# Designing an antibody against the Eoc1 disintegrin domain

The target was the disintegrin domain of zinc metalloproteinase-disintegrin-like Eoc1, from Echis ocellatus.

Target sequence: PPVCGNSLVEVGEDCDCGSPGYCRNPCCNAATCKLTPGSQCADGECCDQCRFTRAGTECRPARDECDKADLCTGQSAECPADQFQRN

Starting antibody Fv, with heavy (HC) and light (LC) chains each numbered sequentially: VH: QVQLVQSGAEVKKPGSSVKVSCKASGYNFEFSTMSWVRQAPGQGLEYLGIIIPLLGTANYNEKFKGRVTITADKSTSTAYMELSSLRSEDTAVYYCARSLPGGGGRSLPYDVWGQGTMVTVSS VL: DVVMTQSPLSLPVTLGQPASISCRSSQSLLDSNGNTDLYWFQQRPGQSPRRLIYKVSNRDSGVPDRFSGSGSGTDFTLKISRVEAEDVGVYYCMQGLEEIDTFGQGTKLEIK

Predicted starting complex, target first:
């Protein structure tokens, strides 16, 4: 079953910042594993000051000419999976 | 544009207390943390503690637990550090520094520092 | 507490020559997410500290590319490929993994 405070984000949790005495993340209530009031996210390459990073922001650079940079969507804290450009 | 402006230098007698302020501007004070670090003359950096203003929770270096109190006033975007029972070895420059939640896990500490507040403890 | 040990503590360098500063931690700095919580700060004379490097090897914005960080586990290095006059100051490593942040003793870099 999900356990709040184990530093793993599990089903039913918004975030997991470990024990309340050691959490330094203002986006996560460590006692409840819920986002703090006004926060959209607590972690991720596309999370900035507890809110989703602006859509179109680069979060992973292109590796070569056949790869394209990954961009934040504005609706998720995660950087999307890699995509390739057609030659 | 992001600034942390600290209160002015203080001269204190042993046994008294001092309260240093750190006024933040240019960012959302609530969705960050504020740490306090000191530096005795000619010496290195020593961590005192941290506060999460949104939650009002603070955590302290156990060396100073019982003498240090860290607070925040969200309405003025100001953090405070109070050190009691002052001794001569508490003479130091006291800094505030912010940390922001970073990508990929833990916050990235100390990205912006205040200018420092010299506290001198002497008889 | 995690002890951070720097060497050398004093580092006189000729302008244009490389410099290297070592930092060793008393325990591994690897966190549960696979990141290593090791940071480098520069304090120029009379100024507040400034973060240079985060998470071992990532330069902060505005930090010249002559600065680089490396290392893993318990052993870390800050290198300056060609020292300039503006690099004078004290350099600190810091760990942020454990409950309290701890800093190395500092390495004073001077131009000889």
């Amino acid at each position: 079953p999900p356990v709040c405070g184990n530093s793993l984000v599990e089903v039913g949790e918004d975030c997991d910042c470990g024990s309340p005495g050691y959490c330094r993340n203002p986006c996560c209530n460590a006692a409840t594993c819920k986002l703090t009031p006004g926060s959209q996210c607590a972690d991720g390459e596309c999370c900035d000051q507890c809110r989703f990073t602006r859509a179109g922001t680069e979060c992973r650079p292109a590796r070569d000419e056949c790869d394209k940079a990954d961009l934040c969507t504005g609706q998720s804290a995660e950087c999307p999976a890699d995509q390739f450009q057609r030659n | 544009q992001v600034q942390l402006v600290q209160s002015g230098a203080e001269v204190k007698k042993p046994g008294s207390s001092v309260k240093v302020s750190c006024k933040a501007s240019g960012y959302n004070f609530e969705f960050s943390t504020m740490s306090w670090v000191r530096q005795a003359p000619g010496q290195g950096l020593e961590y005192l503690g941290i506060i999460i203003p949104l939650l009002g929770t603070a955590n302290y270096n156990e060396k100073f637990k019982g003498r240090v109190t860290i607070t925040a006033d969200k309405s003025t975007s100001t953090a405070y550090m109070e050190l009691s029972s002052l001794r001569s070895e508490d003479t130091a420059v006291y800094y505030c520094a912010r940390s922001l939640p970073g990508g990929g896990g833990r916050s990235l500490p100390y990205d912006v520092w205040g200018q420092g507040t010299m506290v001198t403890v002497s008889s | 507490d995690v002890v951070m040990t720097q060497s050398p503590l004093s580092l006189p360098v000729t302008l244009g020559q490389p410099a290297s500063i070592s930092c060793r931690s008393s325990q591994s700095l690897l966190d549960s997410n696979g990141n290593t919580d090791l940071y480098w700060f520069q304090q120029r004379p009379g100024q507040s500290p400034r973060r240079l490097i985060y998470k071992v090897s990532n330069r902060d914005s505005g930090v010249p590319d002559r600065f680089s960080g490396s290392g893993s586990g318990t052993d870390f290095t800050l290198k300056i490929s060609r020292v300039e006059a503006e690099d004078v100051g004290v350099y600190y490593c810091m760990q942020g993994l454990e409950e309290i942040d701890t800093f190395g003793q500092g390495t004073k870099l001077e131009i000889k």

All structures and effects on binding described here came from computation rather than measurement.

## The heavy-chain loops around target Pro26

The first design put leucine in place of HC Pro101, in CDR-H3, and for predicted binding this was inconsequential. Proline had rested against target Pro26 and Cys27, whereas leucine lay against target Asn25. Nearby, HC Thr33 lost touch with target Pro26, and HC Leu100 with target Gln49. The more flexible side chain seemed to rearrange the packing without improving it, and the starting design remained the current lead.

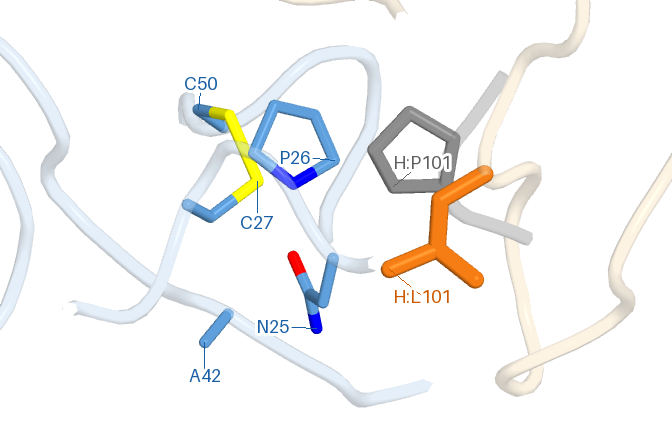
Leucine in place of HC Pro101 near target Asn25, Pro26 and Cys27, with the old side chain gray, the new one orange and target residues blue. These views use one predicted model apiece and draw its polar contacts as dashes; a bond that most other predictions lack is treated as absent in the text.

For the variant with tyrosine in place of HC Ile52, in CDR-H2, the computed strength of binding stayed about the same. Isoleucine had packed against target Arg24 and Pro26. The tyrosine could not be placed reliably, so it was unclear how the larger aromatic ring was accommodated. The current lead kept its isoleucine.

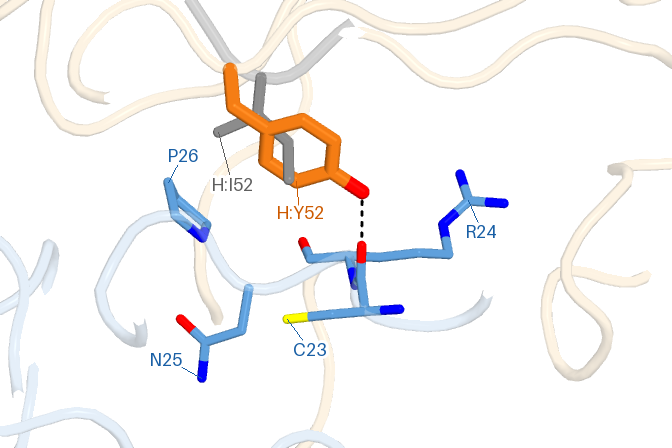
Tyrosine in place of HC Ile52, shown with target Cys23, Arg24, Asn25 and Pro26.

## The CDR-H3 glycines and the light chain

Next came asparagine in place of HC Gly104, in CDR-H3, and predicted binding improved. Glycine had only grazed target Asp43, Gly44 and Glu45, and asparagine merely brushed Asp43. Elsewhere, HC Asn59 and LC Glu99 settled against target Gly21, while HC Thr33 left target Pro26 and LC Glu99 lost its hydrogen bond to target Tyr22. These exchanges did not clearly explain the gain. The design became the current lead.

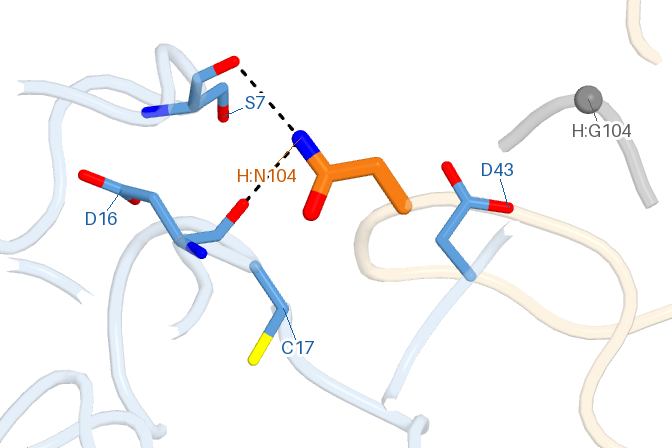
Asparagine in place of HC Gly104, with the old binder laid onto the new pose and target Ser7, Asp16, Cys17 and Asp43 drawn.

A light-chain pair, glutamate in place of LC Asn35 in CDR-L1 and proline in place of LC Asp101 in CDR-L3, weakened modelled binding. LC Asn35 had made no consistent contact, but LC Asp101 had formed a salt bridge with target Arg24. Neither new residue had a well-defined position. Proline carries no charge and restricts the backbone, making loss of the bridge a plausible cause, although the substitutions were not tested separately. Both were dropped.

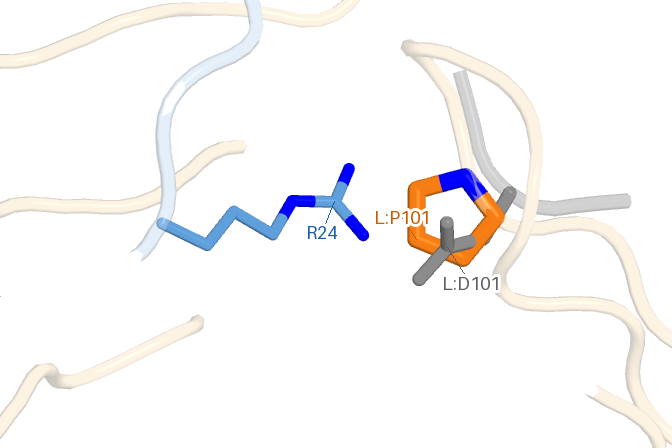
Proline in place of LC Asp101, shown with target Arg24.

## The target loop from Arg24 to Cys27

For predicted binding to the target, tryptophan in place of HC Pro101 was slightly beneficial. Where proline had met target Pro26 and Cys27, tryptophan spread along Arg24, Asn25 and Pro26. It also hydrogen-bonded to the backbone of target Ala42, and its own backbone paired with that of target Gln49. At target Gly21, HC Asn59 traded packing for a hydrogen bond, and LC Glu99 lost contact.

An indole offers both a broad flat face and a hydrogen-bond donor, which may be why it helped where leucine had not. The tryptophan joined the current lead.

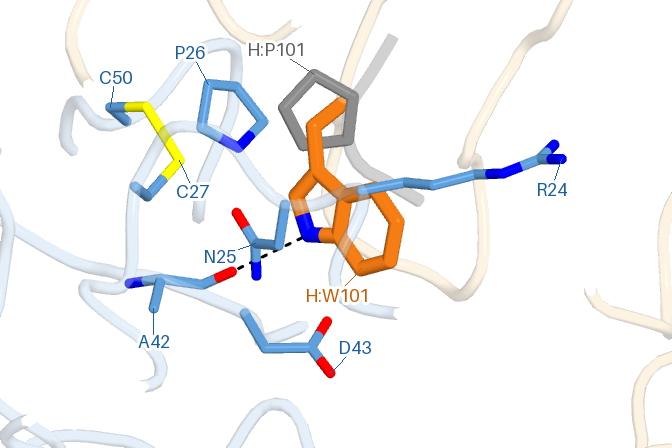
Tryptophan in place of HC Pro101, with target Arg24 through Cys27, Ala42, Asp43 and Cys50.

With glutamate in place of HC Ile52 and threonine in place of LC Asp101, the expected strength of binding shrank sharply. Both original residues had engaged target Arg24, the aspartate through its salt bridge and the isoleucine through packing that extended to target Pro26. The geometry of the replacements was uncertain. Removing a charge partner and a nonpolar surface together probably undermined this site, and a new acid in CDR-H2 evidently did not rescue it. Neither substitution could be blamed alone, and neither was kept.

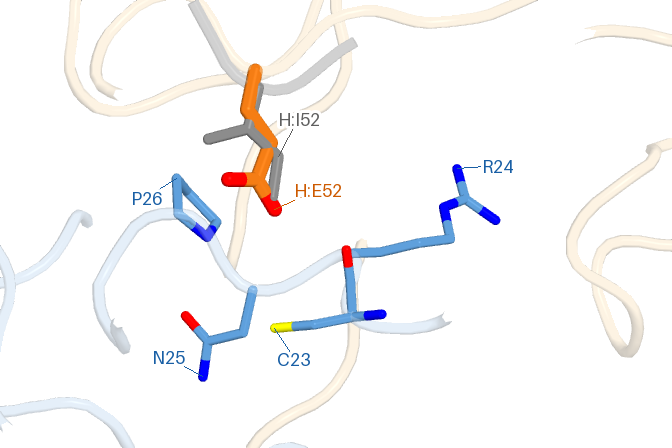
Glutamate in place of HC Ile52, shown with target Cys23 through Pro26.

## Heavy-chain packing near target Pro26 and Pro37

In CDR-H1, it was the turn of tyrosine in place of HC Phe31: computed binding held. Like phenylalanine, tyrosine lay against target Gly38 and Cys50, and it added a hydrogen bond to the backbone of target Pro37. HC Asn59 also regained its packing against target Gly21. A hydroxyl must give up water to bond at an interface, which may have cancelled the benefit. The current lead was unchanged.

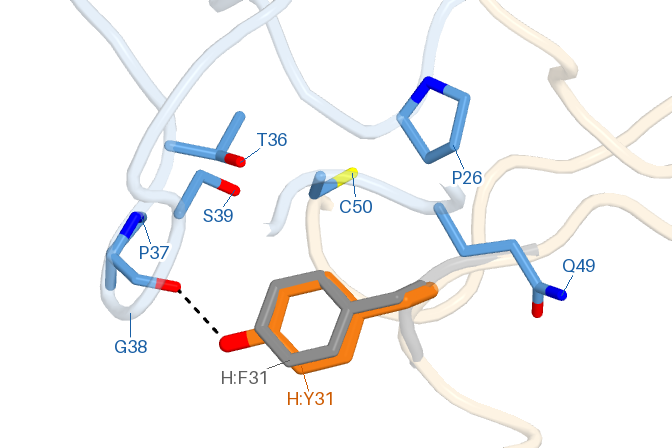
Tyrosine in place of HC Phe31, among target residues including Pro37, Gly38 and Cys50.

A CDR-H3 substitution, arginine in place of HC Trp101, weakened predicted binding. Tryptophan had covered target Arg24 through Pro26 and bonded to the backbones of target Ala42 and Gln49, while arginine found no dependable placement. Since proline, leucine and tryptophan had all been tolerated, the site appeared to prefer a largely nonpolar occupant, and a positive charge may have sat poorly beside target Arg24. Tryptophan stayed.

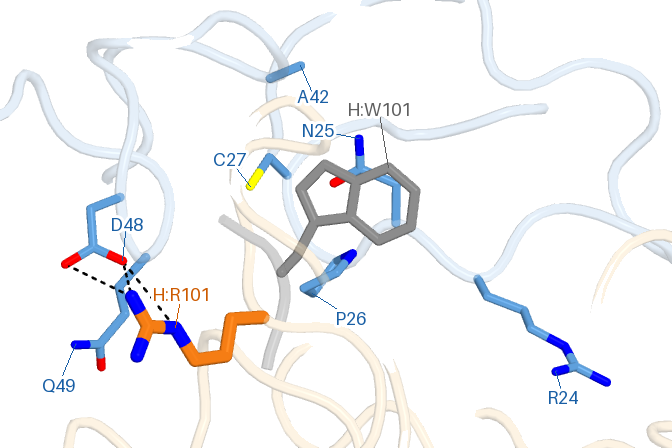
Arginine in place of HC Trp101, with target Arg24 through Cys27, Ala42, Asp48 and Gln49.

For modelled binding, isoleucine in place of HC Leu54, in CDR-H2, was beneficial. Leucine had touched target Thr36, and isoleucine reached both Thr36 and Pro37. Other contacts appeared too: HC Leu55 met target Asn29, HC Trp101 met target Cys27, and HC Arg106 hydrogen-bonded to the backbone of target Cys47. Isoleucine is the same size as leucine but branches closer to the backbone, a shape that may have let the heavy chain seat more snugly. This design became the current lead.

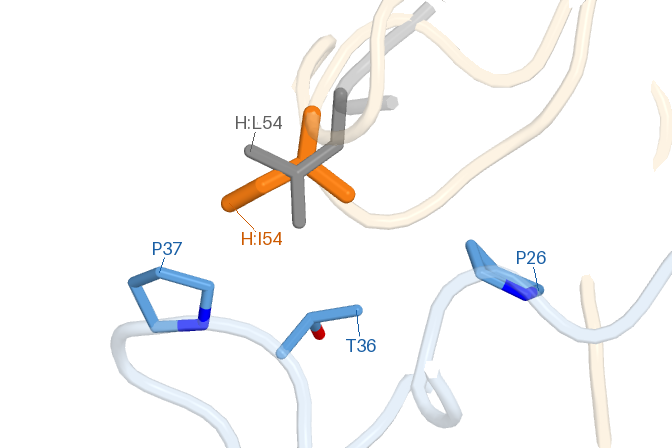
Isoleucine in place of HC Leu54, beside target Pro26, Thr36 and Pro37.

For the design with arginine in place of HC Glu30, in CDR-H1, and valine in place of HC Ile52, predicted affinity fell. HC position 30 only skimmed target Pro26 before and after, and valine kept isoleucine's contacts with target Arg24 and Pro26.

The differences lay farther away. HC Arg106 gained a salt bridge with target Asp43, and HC Asn59 met target Tyr22. However, HC Leu100 parted from target Gln49, HC Trp101 parted from target Cys27, and HC Gly103 lost its backbone hydrogen bond with target Cys47. A looser fit of CDR-H3 may have outweighed the gains, whether the charge reversal or the smaller side chain was responsible. The pair was set aside.

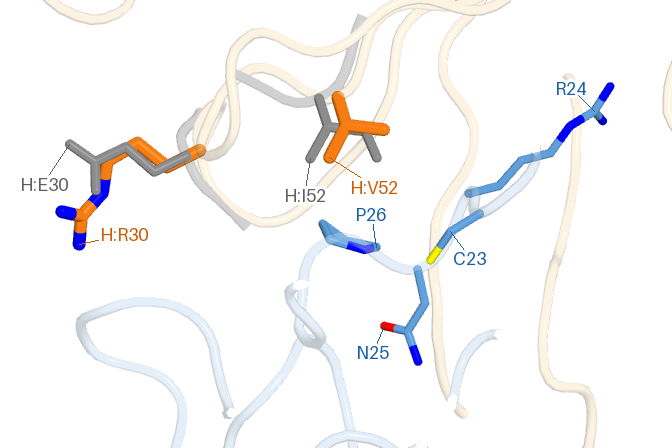
Valine in place of HC Ile52 and arginine in place of HC Glu30, with target Cys23 through Pro26.

## The flanks at target Tyr22, Asp48 and Thr36

The next design combined lysine in place of HC Gly102, in CDR-H3, with asparagine in place of LC Glu99, in CDR-L3: computed binding improved slightly. Glycine had scarcely reached target Cys47 and Asp48, whereas lysine packed against Asp48. A positive side chain could suit that acidic neighbor, although no salt bridge was seen. The asparagine preserved glutamate's contact with target Tyr22 and its main-chain hydrogen bond to target Arg24. Both substitutions entered the current lead, with their separate contributions unknown.

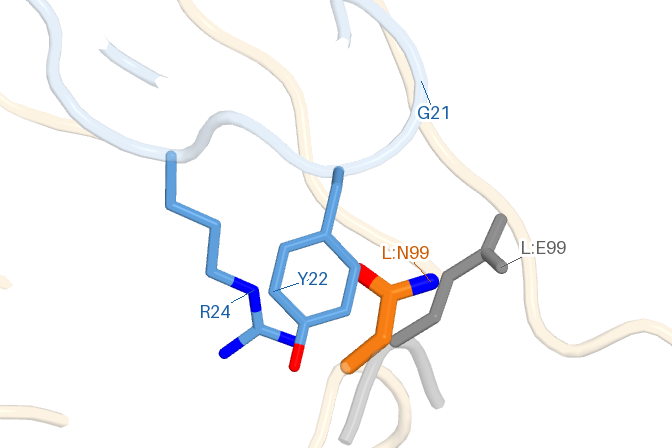
Asparagine in place of LC Glu99, beside target Gly21, Tyr22 and Arg24.

Two heavy-chain substitutions, serine in place of HC Phe31 and threonine in place of HC Ile54, weakened expected binding. Phenylalanine had covered target Gly38 and Cys50, while serine touched Gln49 and Cys50. Isoleucine, which in the current lead lay against target Pro26 and Thr36, gave way to a residue that reached only Thr36. Both changes exchanged nonpolar bulk for a smaller polar group, so reduced hydrophobic burial was a likely reason. Neither was carried forward.

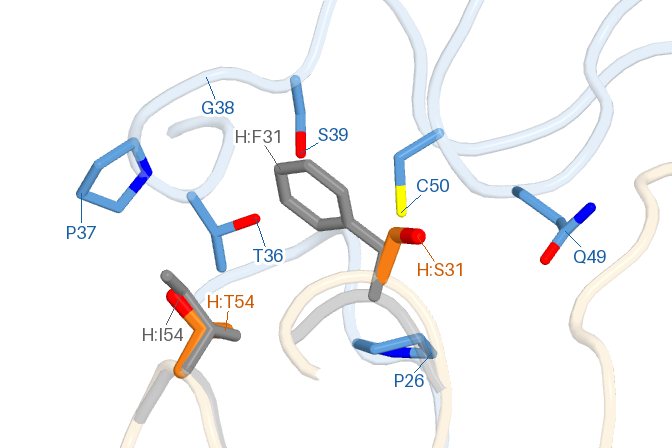
Serine in place of HC Phe31 and threonine in place of HC Ile54, with target residues including Pro26, Thr36, Gly38, Gln49 and Cys50.

## The target stretch from Pro37 to Glu45

For predicted binding, glycine in place of HC Asn104 together with glutamate in place of LC Asp37, in CDR-L1, was slightly beneficial. By this stage the asparagine lay against target Gly44 and Glu45 and hydrogen-bonded to the Gly44 backbone. Restoring glycine gave up those contacts but kept a hydrogen bond from the binder's main chain to target Asp43. LC position 37 had no lasting contact with either side chain.

The contacts did not account for the gain. Asparagine's earlier advantage may have depended on a loop that had since changed, or the light-chain substitution may have helped indirectly. The design became the current lead.

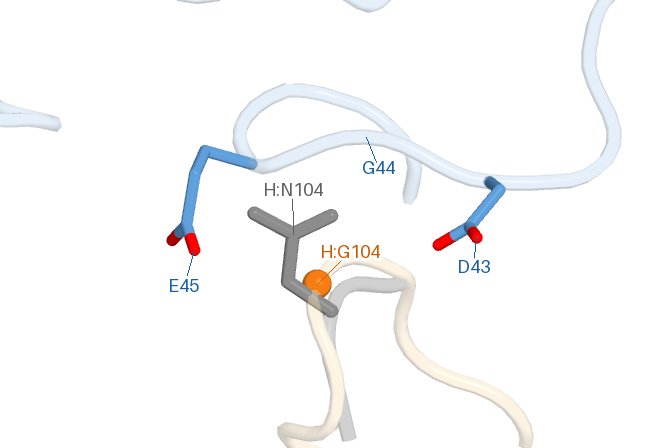
Glycine in place of HC Asn104, beside target Asp43, Gly44 and Glu45.

When tyrosine in place of HC Phe31 was tried on this background, the modelled strength of binding persisted at about the same level. The ring kept phenylalanine's contacts with target Gly38 and Cys50, added Gln49, and again hydrogen-bonded to the backbone of target Pro37. As before, the hydroxyl brought no clear advantage, and phenylalanine stayed.

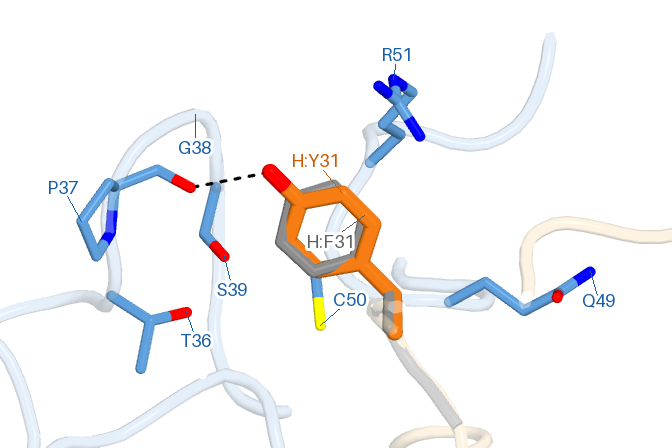
Tyrosine in place of HC Phe31, with target residues including Pro37, Gly38, Gln49 and Cys50.

## The whole interface

The best design overall carried isoleucine in place of HC Leu54, tryptophan in place of HC Pro101, lysine in place of HC Gly102, glutamate in place of LC Asp37 and asparagine in place of LC Glu99. It was predicted to bind far better than the start, with moderate confidence in the modelled interface.

Final sequence: VH: QVQLVQSGAEVKKPGSSVKVSCKASGYNFEFSTMSWVRQAPGQGLEYLGIIIPILGTANYNEKFKGRVTITADKSTSTAYMELSSLRSEDTAVYYCARSLWKGGGRSLPYDVWGQGTMVTVSS VL: DVVMTQSPLSLPVTLGQPASISCRSSQSLLDSNGNTELYWFQQRPGQSPRRLIYKVSNRDSGVPDRFSGSGSGTDFTLKISRVEAEDVGVYYCMQGLENIDTFGQGTKLEIK

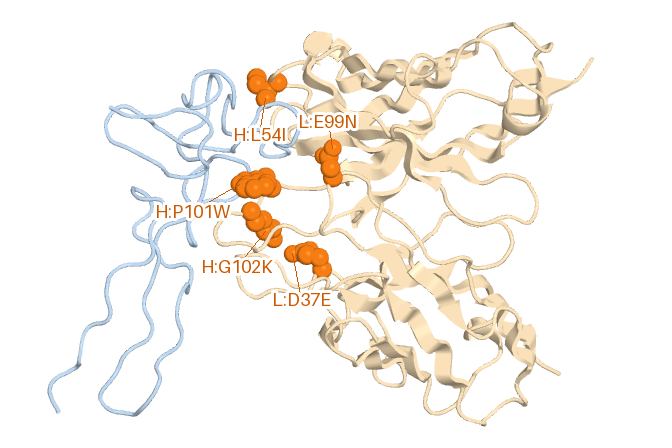
The final complex, with the target pale blue, the binder pale orange and side chains that differ from the start as orange spheres.

The predictions favored a binder that surrounded target Arg24, with a salt bridge from LC Asp101, packing from HC Ile50 and Ile52, and hydrogen bonds from HC Tyr47 and the LC Asn99 backbone. Alongside these, they slightly preferred tryptophan at HC 101, covering target Arg24 through Cys27. They also favored isoleucine at HC 54, against target Pro26 and Thr36, and accepted phenylalanine or tyrosine at HC 31, over target Gly38 and Cys50.

Along the target's acidic stretch from Asp43 to Asp48, the favored CDR-H3 offered backbone hydrogen bonds from HC Gly103 and Gly104, and positive side chains at HC Lys102 and Arg106. The arginine formed salt bridges with target Glu45 and Asp48, though it was never varied.

The predictions argued against arginine at HC 101, and against the paired substitutions that removed LC Asp101, put small polar residues at HC 31 and 54, or combined valine at HC 52 with arginine at HC 30. Overall, they favored preserving the nonpolar packing and the charge partner of target Arg24, and an extra hydrogen bond or salt bridge did not reliably improve computed binding.